# Mutational analysis of a nanobody against an EthD domain-containing protein

The target was an EthD domain-containing protein from Chloroflexota.

Target sequence: MIKTIALAHRKPGLTREEYSKYWLETHAPLAARLIPYVKRYVQNHFVEVPGMEYEGDGIVEMWYDDIQSWQKSRDVVMSNKELAMDAANFVKMKAGNFWVVEEHVILDKMNKK

Starting nanobody sequence, numbered sequentially along the chain: AVQLQASGGGFVQPGGSLRLSCAASGFTVNDYSMGWFRQAPGKEREFVSSIGGKSDITNYADSVKGRFTISRDNSKNTVYLQMNSLRAEDTATYYCAKGFSWLFSFNVDYWGQGTQVTVSS

Computed backbone of the complex, before any changes:
Amino acid sequence: MIKTIALAHRKPGLTREEYSKYWLETHAPLAARLIPYVKRYVQNHFVEVPGMEYEGDGIVEMWYDDIQSWQKSRDVVMSNKELAMDAANFVKMKAGNFWVVEEHVILDKMNKK
Amino acid sequence: AVQLQASGGGFVQPGGSLRLSCAASGFTVNDYSMGWFRQAPGKEREFVSSIGGKSDITNYADSVKGRFTISRDNSKNTVYLQMNSLRAEDTATYYCAKGFSWLFSFNVDYWGQGTQVTVSS
Repeated sequence: MIKTIALAHRKPGLTREEYSKYWLETHAPLAARLIPYVKRYVQNHFVEVPGMEYEGDGIVEMWYDDIQSWQKSRDVVMSNKELAMDAANFVKMKAGNFWVVEEHVILDKMNKK
Repeated sequence: AVQLQASGGGFVQPGGSLRLSCAASGFTVNDYSMGWFRQAPGKEREFVSSIGGKSDITNYADSVKGRFTISRDNSKNTVYLQMNSLRAEDTATYYCAKGFSWLFSFNVDYWGQGTQVTVSS
């Protein structure tokens, strides 16, 4: 199983609240419907902490069975005009803020049974 | 080997136009997302425009929408950026890039050499 991680930057002119609302309420249902082969989709909305400054405005995580499943998903998403146009409403396109990773869970007390 | 050769930069007055070219070798441009980025001195390299592989889906930074047009000529294996209504803030080194667009990111496999665009009265 592999994971993709992307750092999002909000579109100029939006408040963080407007960005987070659009992402969760408008974009998320669309993305969840249109992105194939994804096994888990998680949005991380940055929380304001006094004295902390963040790069960007949020992190999206997606899990796939393997690299091939992700590559198939990528090819479908790259050609999806509706998804690209919706993303343009709340995010700024950037380079170099995307990673494909192998996740290693070292400790997990959330699912103890 | 993958190569990207950007050309067409130069000096131009505000309101003028330039057309940048990015000739590719070692791969077929239609199979990948192709993009233009720019970097002014002391600033981060920023996304300008992209055109999707196998589709003609285009994206533009808000700052260039309506003024810049990206296009692809598969017979010449070349991507273009038509820049109209140029402004001083468009002054930068412009880079062609090969990669793919995934959600919020243009993911670069290879950067070309830059071409300088200078907009000055």

All structures and effects on binding reported here were computed, not measured.

## 1. Tryptophan in place of Phe100

Tryptophan in place of Phe100, in the nanobody's CDR3, was predicted to boost binding. Phenylalanine had rested against target Trp70, Arg74, Met78 and Phe98, and tryptophan kept all but Met78. Its broader ring may have covered this largely nonpolar patch better, although neighbouring binder residues also shifted, with Leu103 reaching target Val77 and Leu83. This mutant became the parent sequence.

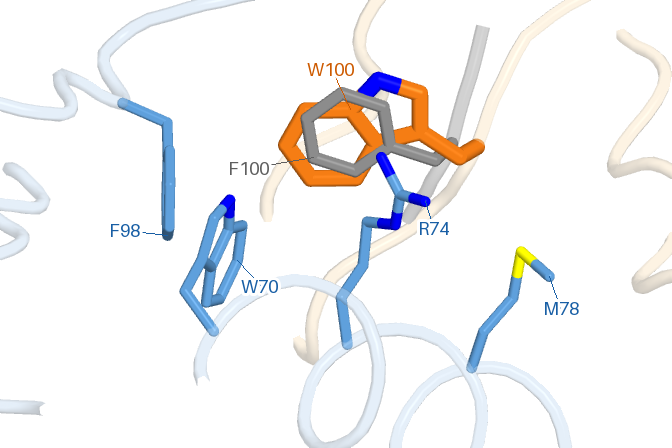
Tryptophan (orange) in place of Phe100 (gray), with target Trp70, Arg74, Met78 and Phe98 in blue. Only one of the repeated predictions is pictured each time, with dashes for its possible hydrogen bonds; the text goes by what most predictions agree on, which may be fewer bonds.

## 2. Glycine in place of Asn107

With glycine in place of Asn107 in CDR3, the mutant ranked far lower than the parent sequence. Asparagine had only grazed target Gly96 and Phe98, and the mutant could not be positioned reliably. Such light contacts did not explain the loss, though glycine may have made the loop too flexible.

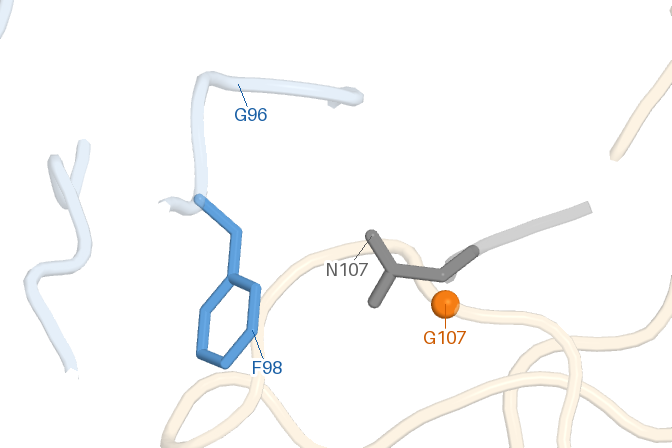
Glycine in place of Asn107, with target Gly96 and Phe98.

## 3. Phenylalanine in place of Ser101

Phenylalanine in place of Ser101 in CDR3 gave a predicted loss. The ring packed against target Met78 and Met93, which serine had scarcely reached, but binder Trp102 shifted and Leu103 left target Val77 and Leu83. The added bulk perhaps cost more in loop fit than it returned in contact.

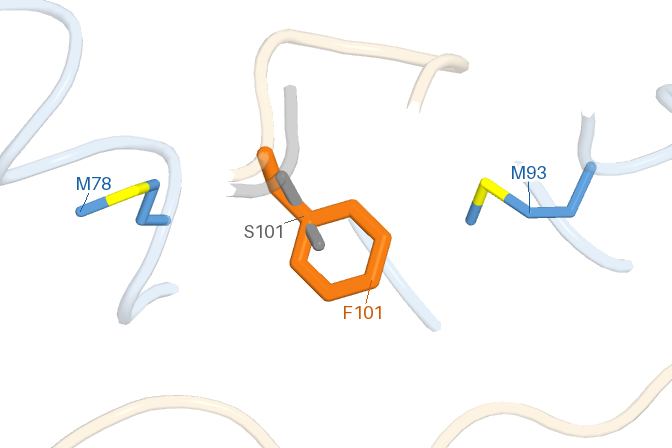
Phenylalanine in place of Ser101, with target Met78 and Met93.

## 4. Methionine in place of Trp102

With methionine in place of Trp102 in CDR3, the modelled interface improved. Tryptophan had touched target Ala6, Val60, Met62, Trp70, Val77 and Phe98, whereas methionine met only Arg74, Val77 and Phe98.

Binder Trp100 gained target Met78, Leu103 gained target Ala87, and framework Asp62 reached target Lys11, although binder Phe104 lost its contact with target Ala6 and its backbone hydrogen bond to target Lys94. A slimmer, flexible side chain plausibly let its neighbours settle better. The mutation was carried into the parent sequence.

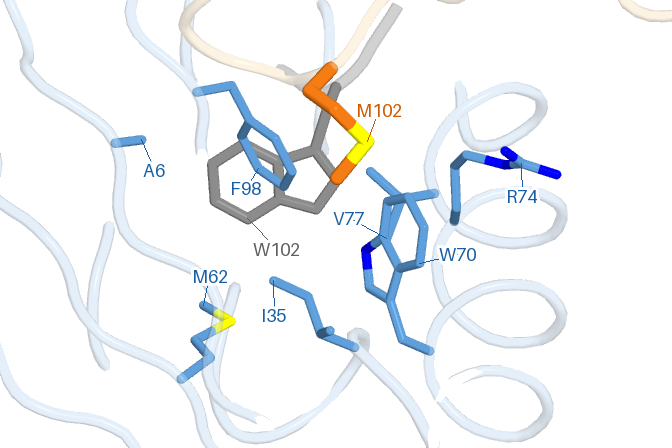
Methionine in place of Trp102, with target residues including Trp70, Arg74, Val77 and Phe98.

## 5. Phenylalanine in place of Leu103 and valine in place of Ser105

Phenylalanine in place of Leu103 and valine in place of Ser105, both in CDR3, were together predicted to diminish binding sharply. Residue 103 moved from target Val77, Leu83 and Ala87 to Ile35 and Met62. Valine lay against target Gly96, Asn97 and Phe98, where serine had made little contact, and binder Trp100 lost target Met78. The effects of the two mutations could not be separated.

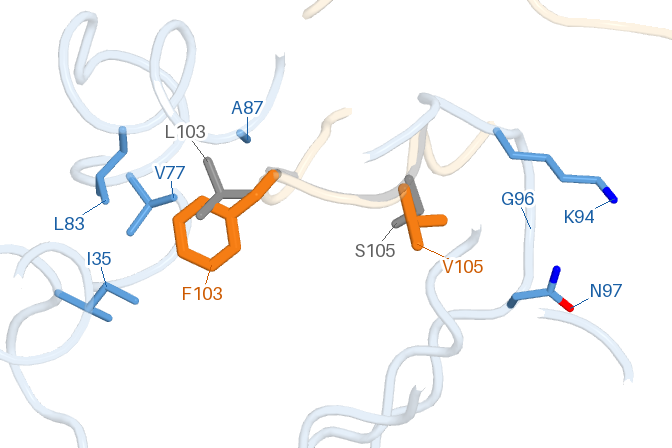
Phenylalanine in place of Leu103 and valine in place of Ser105, with target residues including Ile35, Val77, Leu83 and Asn97.

## 6. Tryptophan in place of Met102 and glycine in place of Leu103

Tryptophan in place of Met102, paired with glycine in place of Leu103, produced a large predicted loss. Tryptophan added target Ile35, Trp70 and Ser73 to methionine's contacts, but glycine gave up Val77, Leu83 and Ala87 and merely brushed Met93. Tryptophan had already ranked below methionine here, and removing leucine's nonpolar packing may have added to the cost.

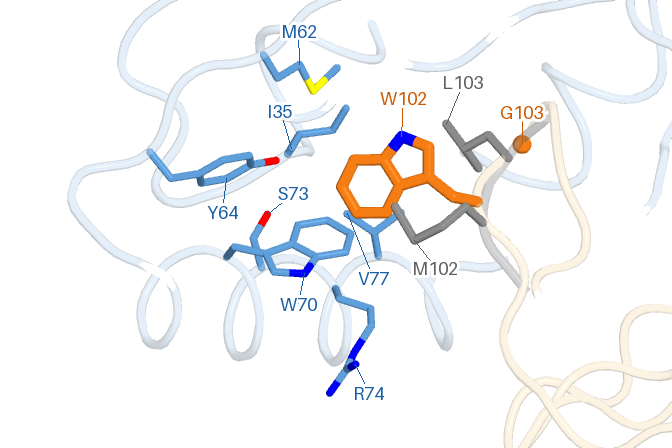
Tryptophan in place of Met102 and glycine in place of Leu103, with target residues including Ile35, Trp70, Ser73 and Val77.

## 7. Phenylalanine in place of Trp100 and Met102

The mutant with phenylalanine in place of both Trp100 and Met102 ranked lower. Residue 100 lost target Met78 while residue 102 gained target Trp70. Farther away, binder Phe47 parted from target Met93, and binder Ile57 from target Ser79 and Asn80. Reversing the earlier gain at position 100 may have contributed, but neither mutation was tested alone on this parent sequence.

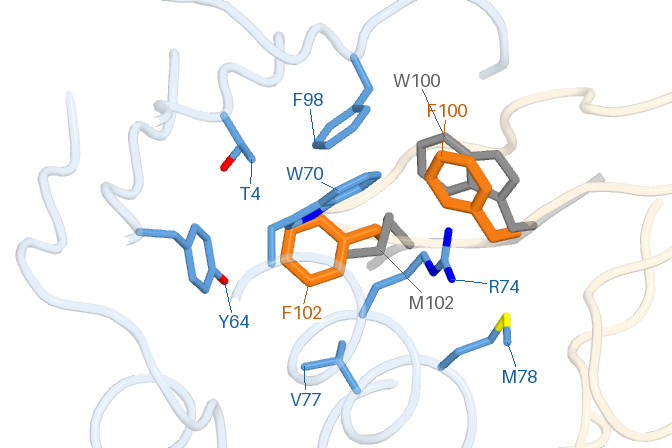
Phenylalanine in place of Trp100 and Met102, with target residues including Trp70, Arg74, Met78 and Phe98.

## 8. Tyrosine in place of Ser101

With tyrosine in place of Ser101, the modelled interface deteriorated. Tyrosine pressed on target Met93, which serine had only skimmed, while binder Ile57 moved from target Ser79 and Asn80 toward Met85. As with phenylalanine, a large ring here seemed to displace other parts of the nanobody.

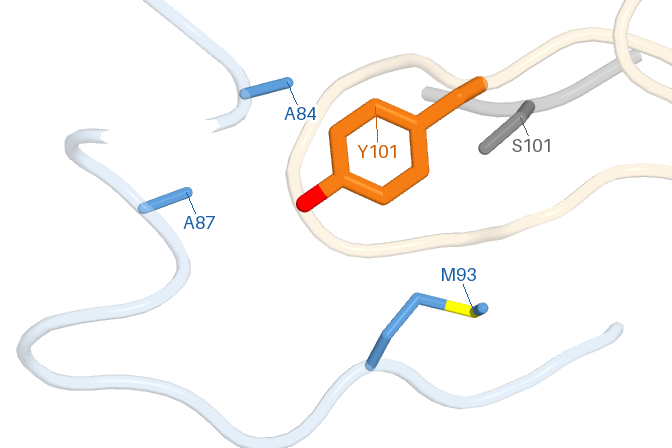
Tyrosine in place of Ser101, with target Ala84, Ala87 and Met93.

## 9. Phenylalanine in place of Met102 and isoleucine in place of Phe106

A mutant combining phenylalanine in place of Met102 with isoleucine in place of Phe106, also in CDR3, ranked far lower. Phe102 added target Trp70, and Ile106 preserved both the packing against target Met93 and the backbone hydrogen bonds to Lys94 and Gly96. These direct contacts did not explain the result, although the departure of binder Leu103 from target Val77 and Leu83 suggested a disturbed loop.

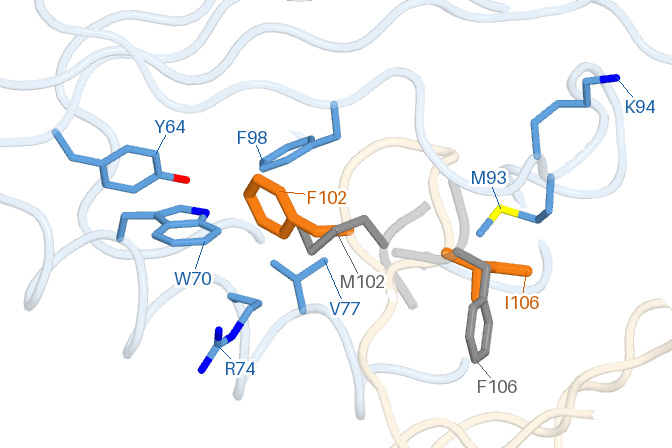
Phenylalanine in place of Met102 and isoleucine in place of Phe106, with target residues including Trp70, Met93 and Lys94.

## 10. Methionine in place of Phe104

Methionine in place of Phe104 in CDR3 was predicted to diminish binding. The ring had occupied a hydrophobic pocket formed by target Ala8, Trp23, Val60, Phe90 and Val91. Methionine kept only Val91 and lay instead along target Ala87, Ala88, Lys92 and Met93. A regained backbone hydrogen bond to target Lys94 apparently did not compensate for the vacated pocket.

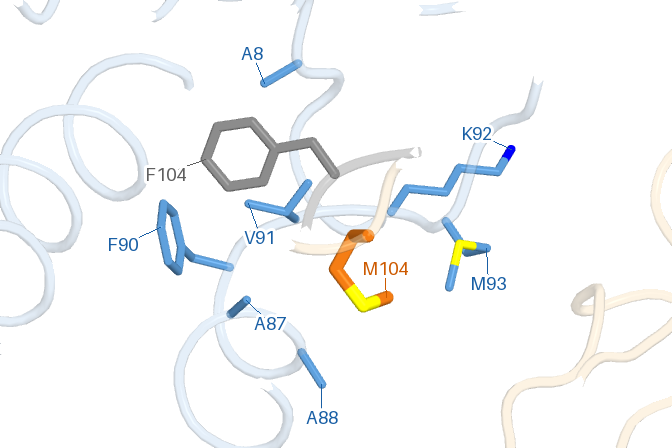
Methionine in place of Phe104, with target residues including Ala8, Phe90, Val91 and Met93.

## 11. Alanine in place of Ser101 and lysine in place of Ser105

With alanine in place of Ser101 and lysine in place of Ser105, the modelled interface deteriorated markedly. Alanine, like serine, hardly met the target. Lysine hydrogen-bonded to the backbone of target Leu7 and Gly96 and touched Asn97, but binder Met102 lost target Phe98 and binder Leu103 lost target Ala87. A long, charged side chain may have crowded the site, though its effect was not isolated.

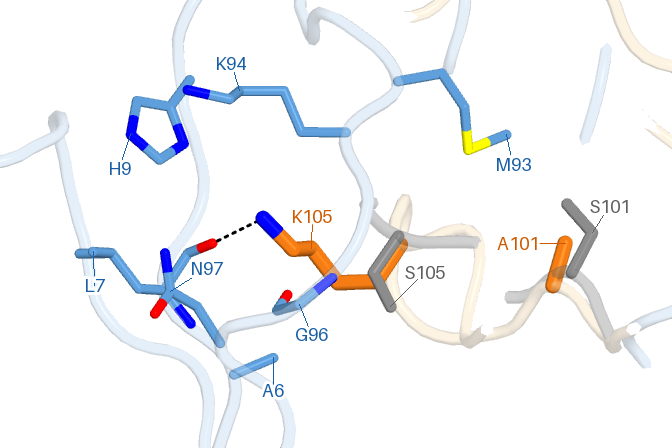
Alanine in place of Ser101 and lysine in place of Ser105, with target residues including Leu7, Met93, Gly96 and Asn97.

## 12. Leucine in place of Phe104

Leucine in place of Phe104 brought a large predicted loss. It retained target Ala8, Val60 and Val91 but fell short of Trp23 and Phe90. Methionine had lost the same aromatic partners, suggesting that this pocket needed the size and flat shape of a ring as well as hydrophobicity.

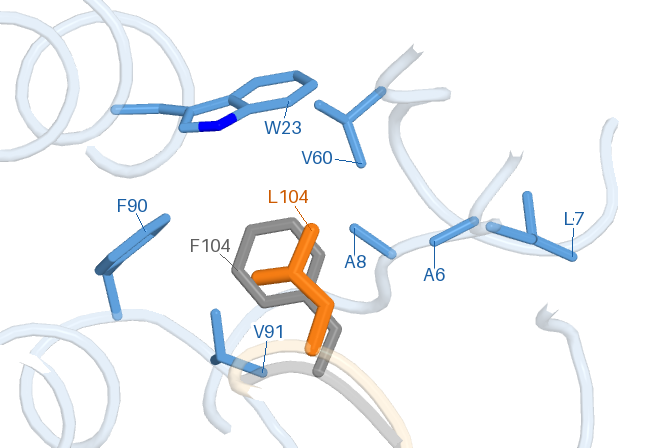
Leucine in place of Phe104, with target residues including Ala8, Trp23, Val60 and Phe90.

## 13. Glutamate in place of Ile57

Glutamate in place of Ile57, in CDR2, ranked lower. Isoleucine had covered target Ser79, Asn80 and Lys81, whereas glutamate touched Ala84 and formed no salt bridge with Lys81. Binder Asp62 gained a salt bridge to target Lys92, but binder Ser55 and Phe47 lost target Ser79 and Met93, respectively. A nonpolar side chain appeared to seat this edge better.

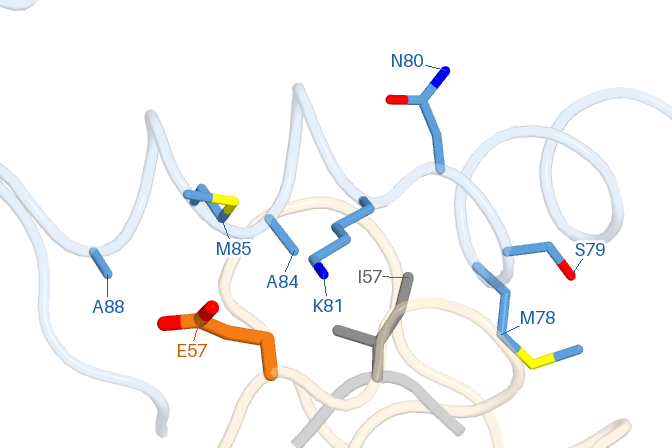
Glutamate in place of Ile57, with target residues including Ser79, Asn80, Lys81 and Ala84.

## 14. Proline in place of Gly53 and valine in place of Ile57

Proline in place of Gly53 and valine in place of Ile57, both in CDR2, yielded a predicted gain. Glycine had made no consistent contact, whereas proline rested on target Met78 and formed a backbone hydrogen bond to Ser79. Valine kept target Ser79 and Lys81 but not Asn80. Proline may have stiffened the loop while adding nonpolar surface, although the gain belonged to the pair. Both mutations entered the parent sequence.

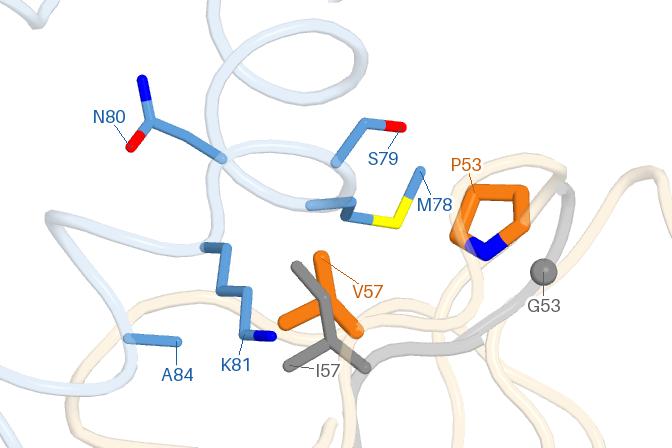
Proline in place of Gly53 and valine in place of Ile57, with target residues including Met78, Ser79 and Lys81.

## 15. Asparagine in place of Pro53

Asparagine in place of Pro53 was predicted to diminish binding. Contact with target Met78 survived, but the backbone hydrogen bond to Ser79 did not. This was consistent with proline's ring holding CDR2 in a shape suited to that bond.

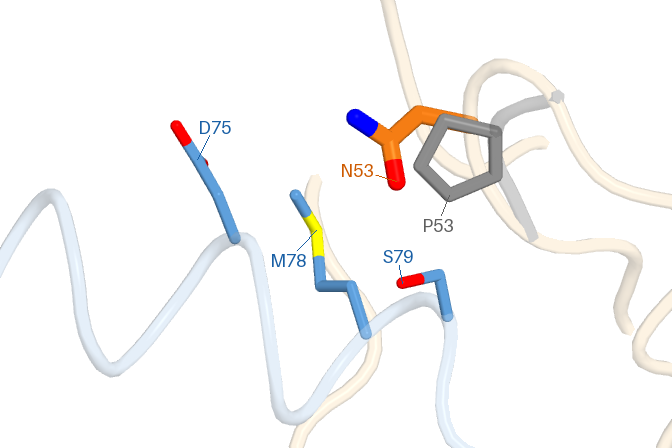
Asparagine in place of Pro53, with target Asp75, Met78 and Ser79.

## 16. Phenylalanine in place of Leu103

Phenylalanine in place of Leu103, this time alone, ranked lower. The ring left target Val77 and Leu83 for Ala6, Ile35, Val60, Met62 and Phe98. Binder Phe104 lost target Trp23, and the salt bridge from framework Glu44 to target Lys94 broke. The wider packing seemed to come at the expense of the neighbouring aromatic pocket and the overall fit.

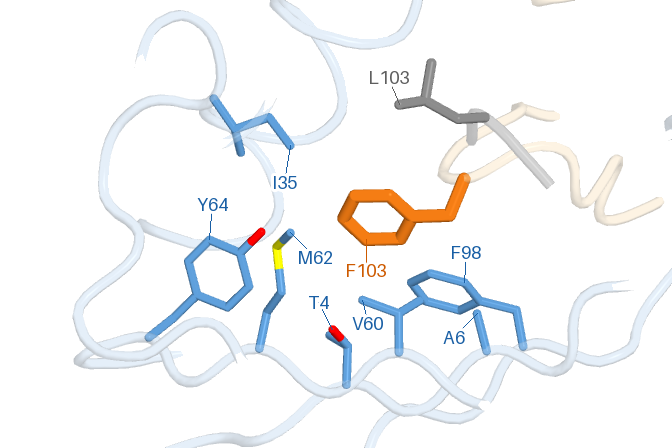
Phenylalanine in place of Leu103, with target residues including Ala6, Ile35, Val60 and Met62.

## The best design and the target's preferences

Mutant 14 was the best overall and ranked far higher than the starting nanobody, with a confidently predicted interface. It carried proline in place of Gly53, valine in place of Ile57, tryptophan in place of Phe100 and methionine in place of Trp102.

Final sequence: AVQLQASGGGFVQPGGSLRLSCAASGFTVNDYSMGWFRQAPGKEREFVSSIGPKSDVTNYADSVKGRFTISRDNSKNTVYLQMNSLRAEDTATYYCAKGWSMLFSFNVDYWGQGTQVTVSS

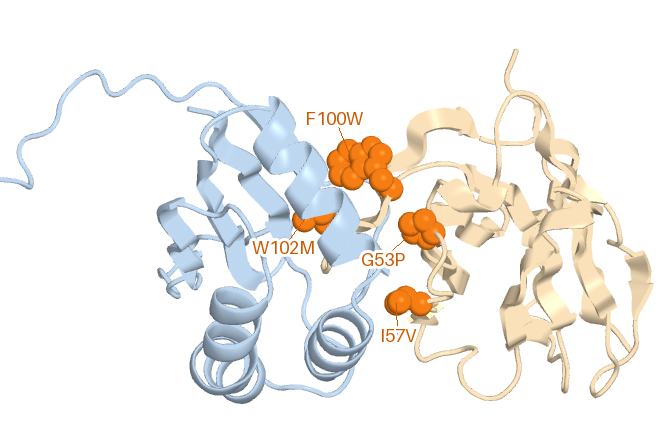
The final complex, with the target pale blue, the nanobody pale orange and the side chains that differ from the start as orange spheres.

The predictions favored a hydrophobic CDR3 with side chains sized to each site: tryptophan at 100 against target Trp70, Arg74, Met78 and Phe98, flexible methionine at 102, leucine at 103 against target Val77 and Leu83, and phenylalanine at 104 reaching target Trp23 and Phe90. Binder Phe106 paired its backbone with target Lys94 and Gly96, while framework Phe37, Glu44 and Phe47 met the same target loop. In CDR2, rigid proline at 53 with nonpolar valine at 57 suited the target stretch from Met78 to Lys81.

The predictions disfavored aromatic rings at 101 to 103, nonaromatic replacements at 104, glycine at 107, glutamate at 57 and asparagine at 53. They also supported keeping Ser105 and Phe106, though these were changed only in double mutants. Extra contacts from one residue were generally not favored when they displaced the packing of its neighbours.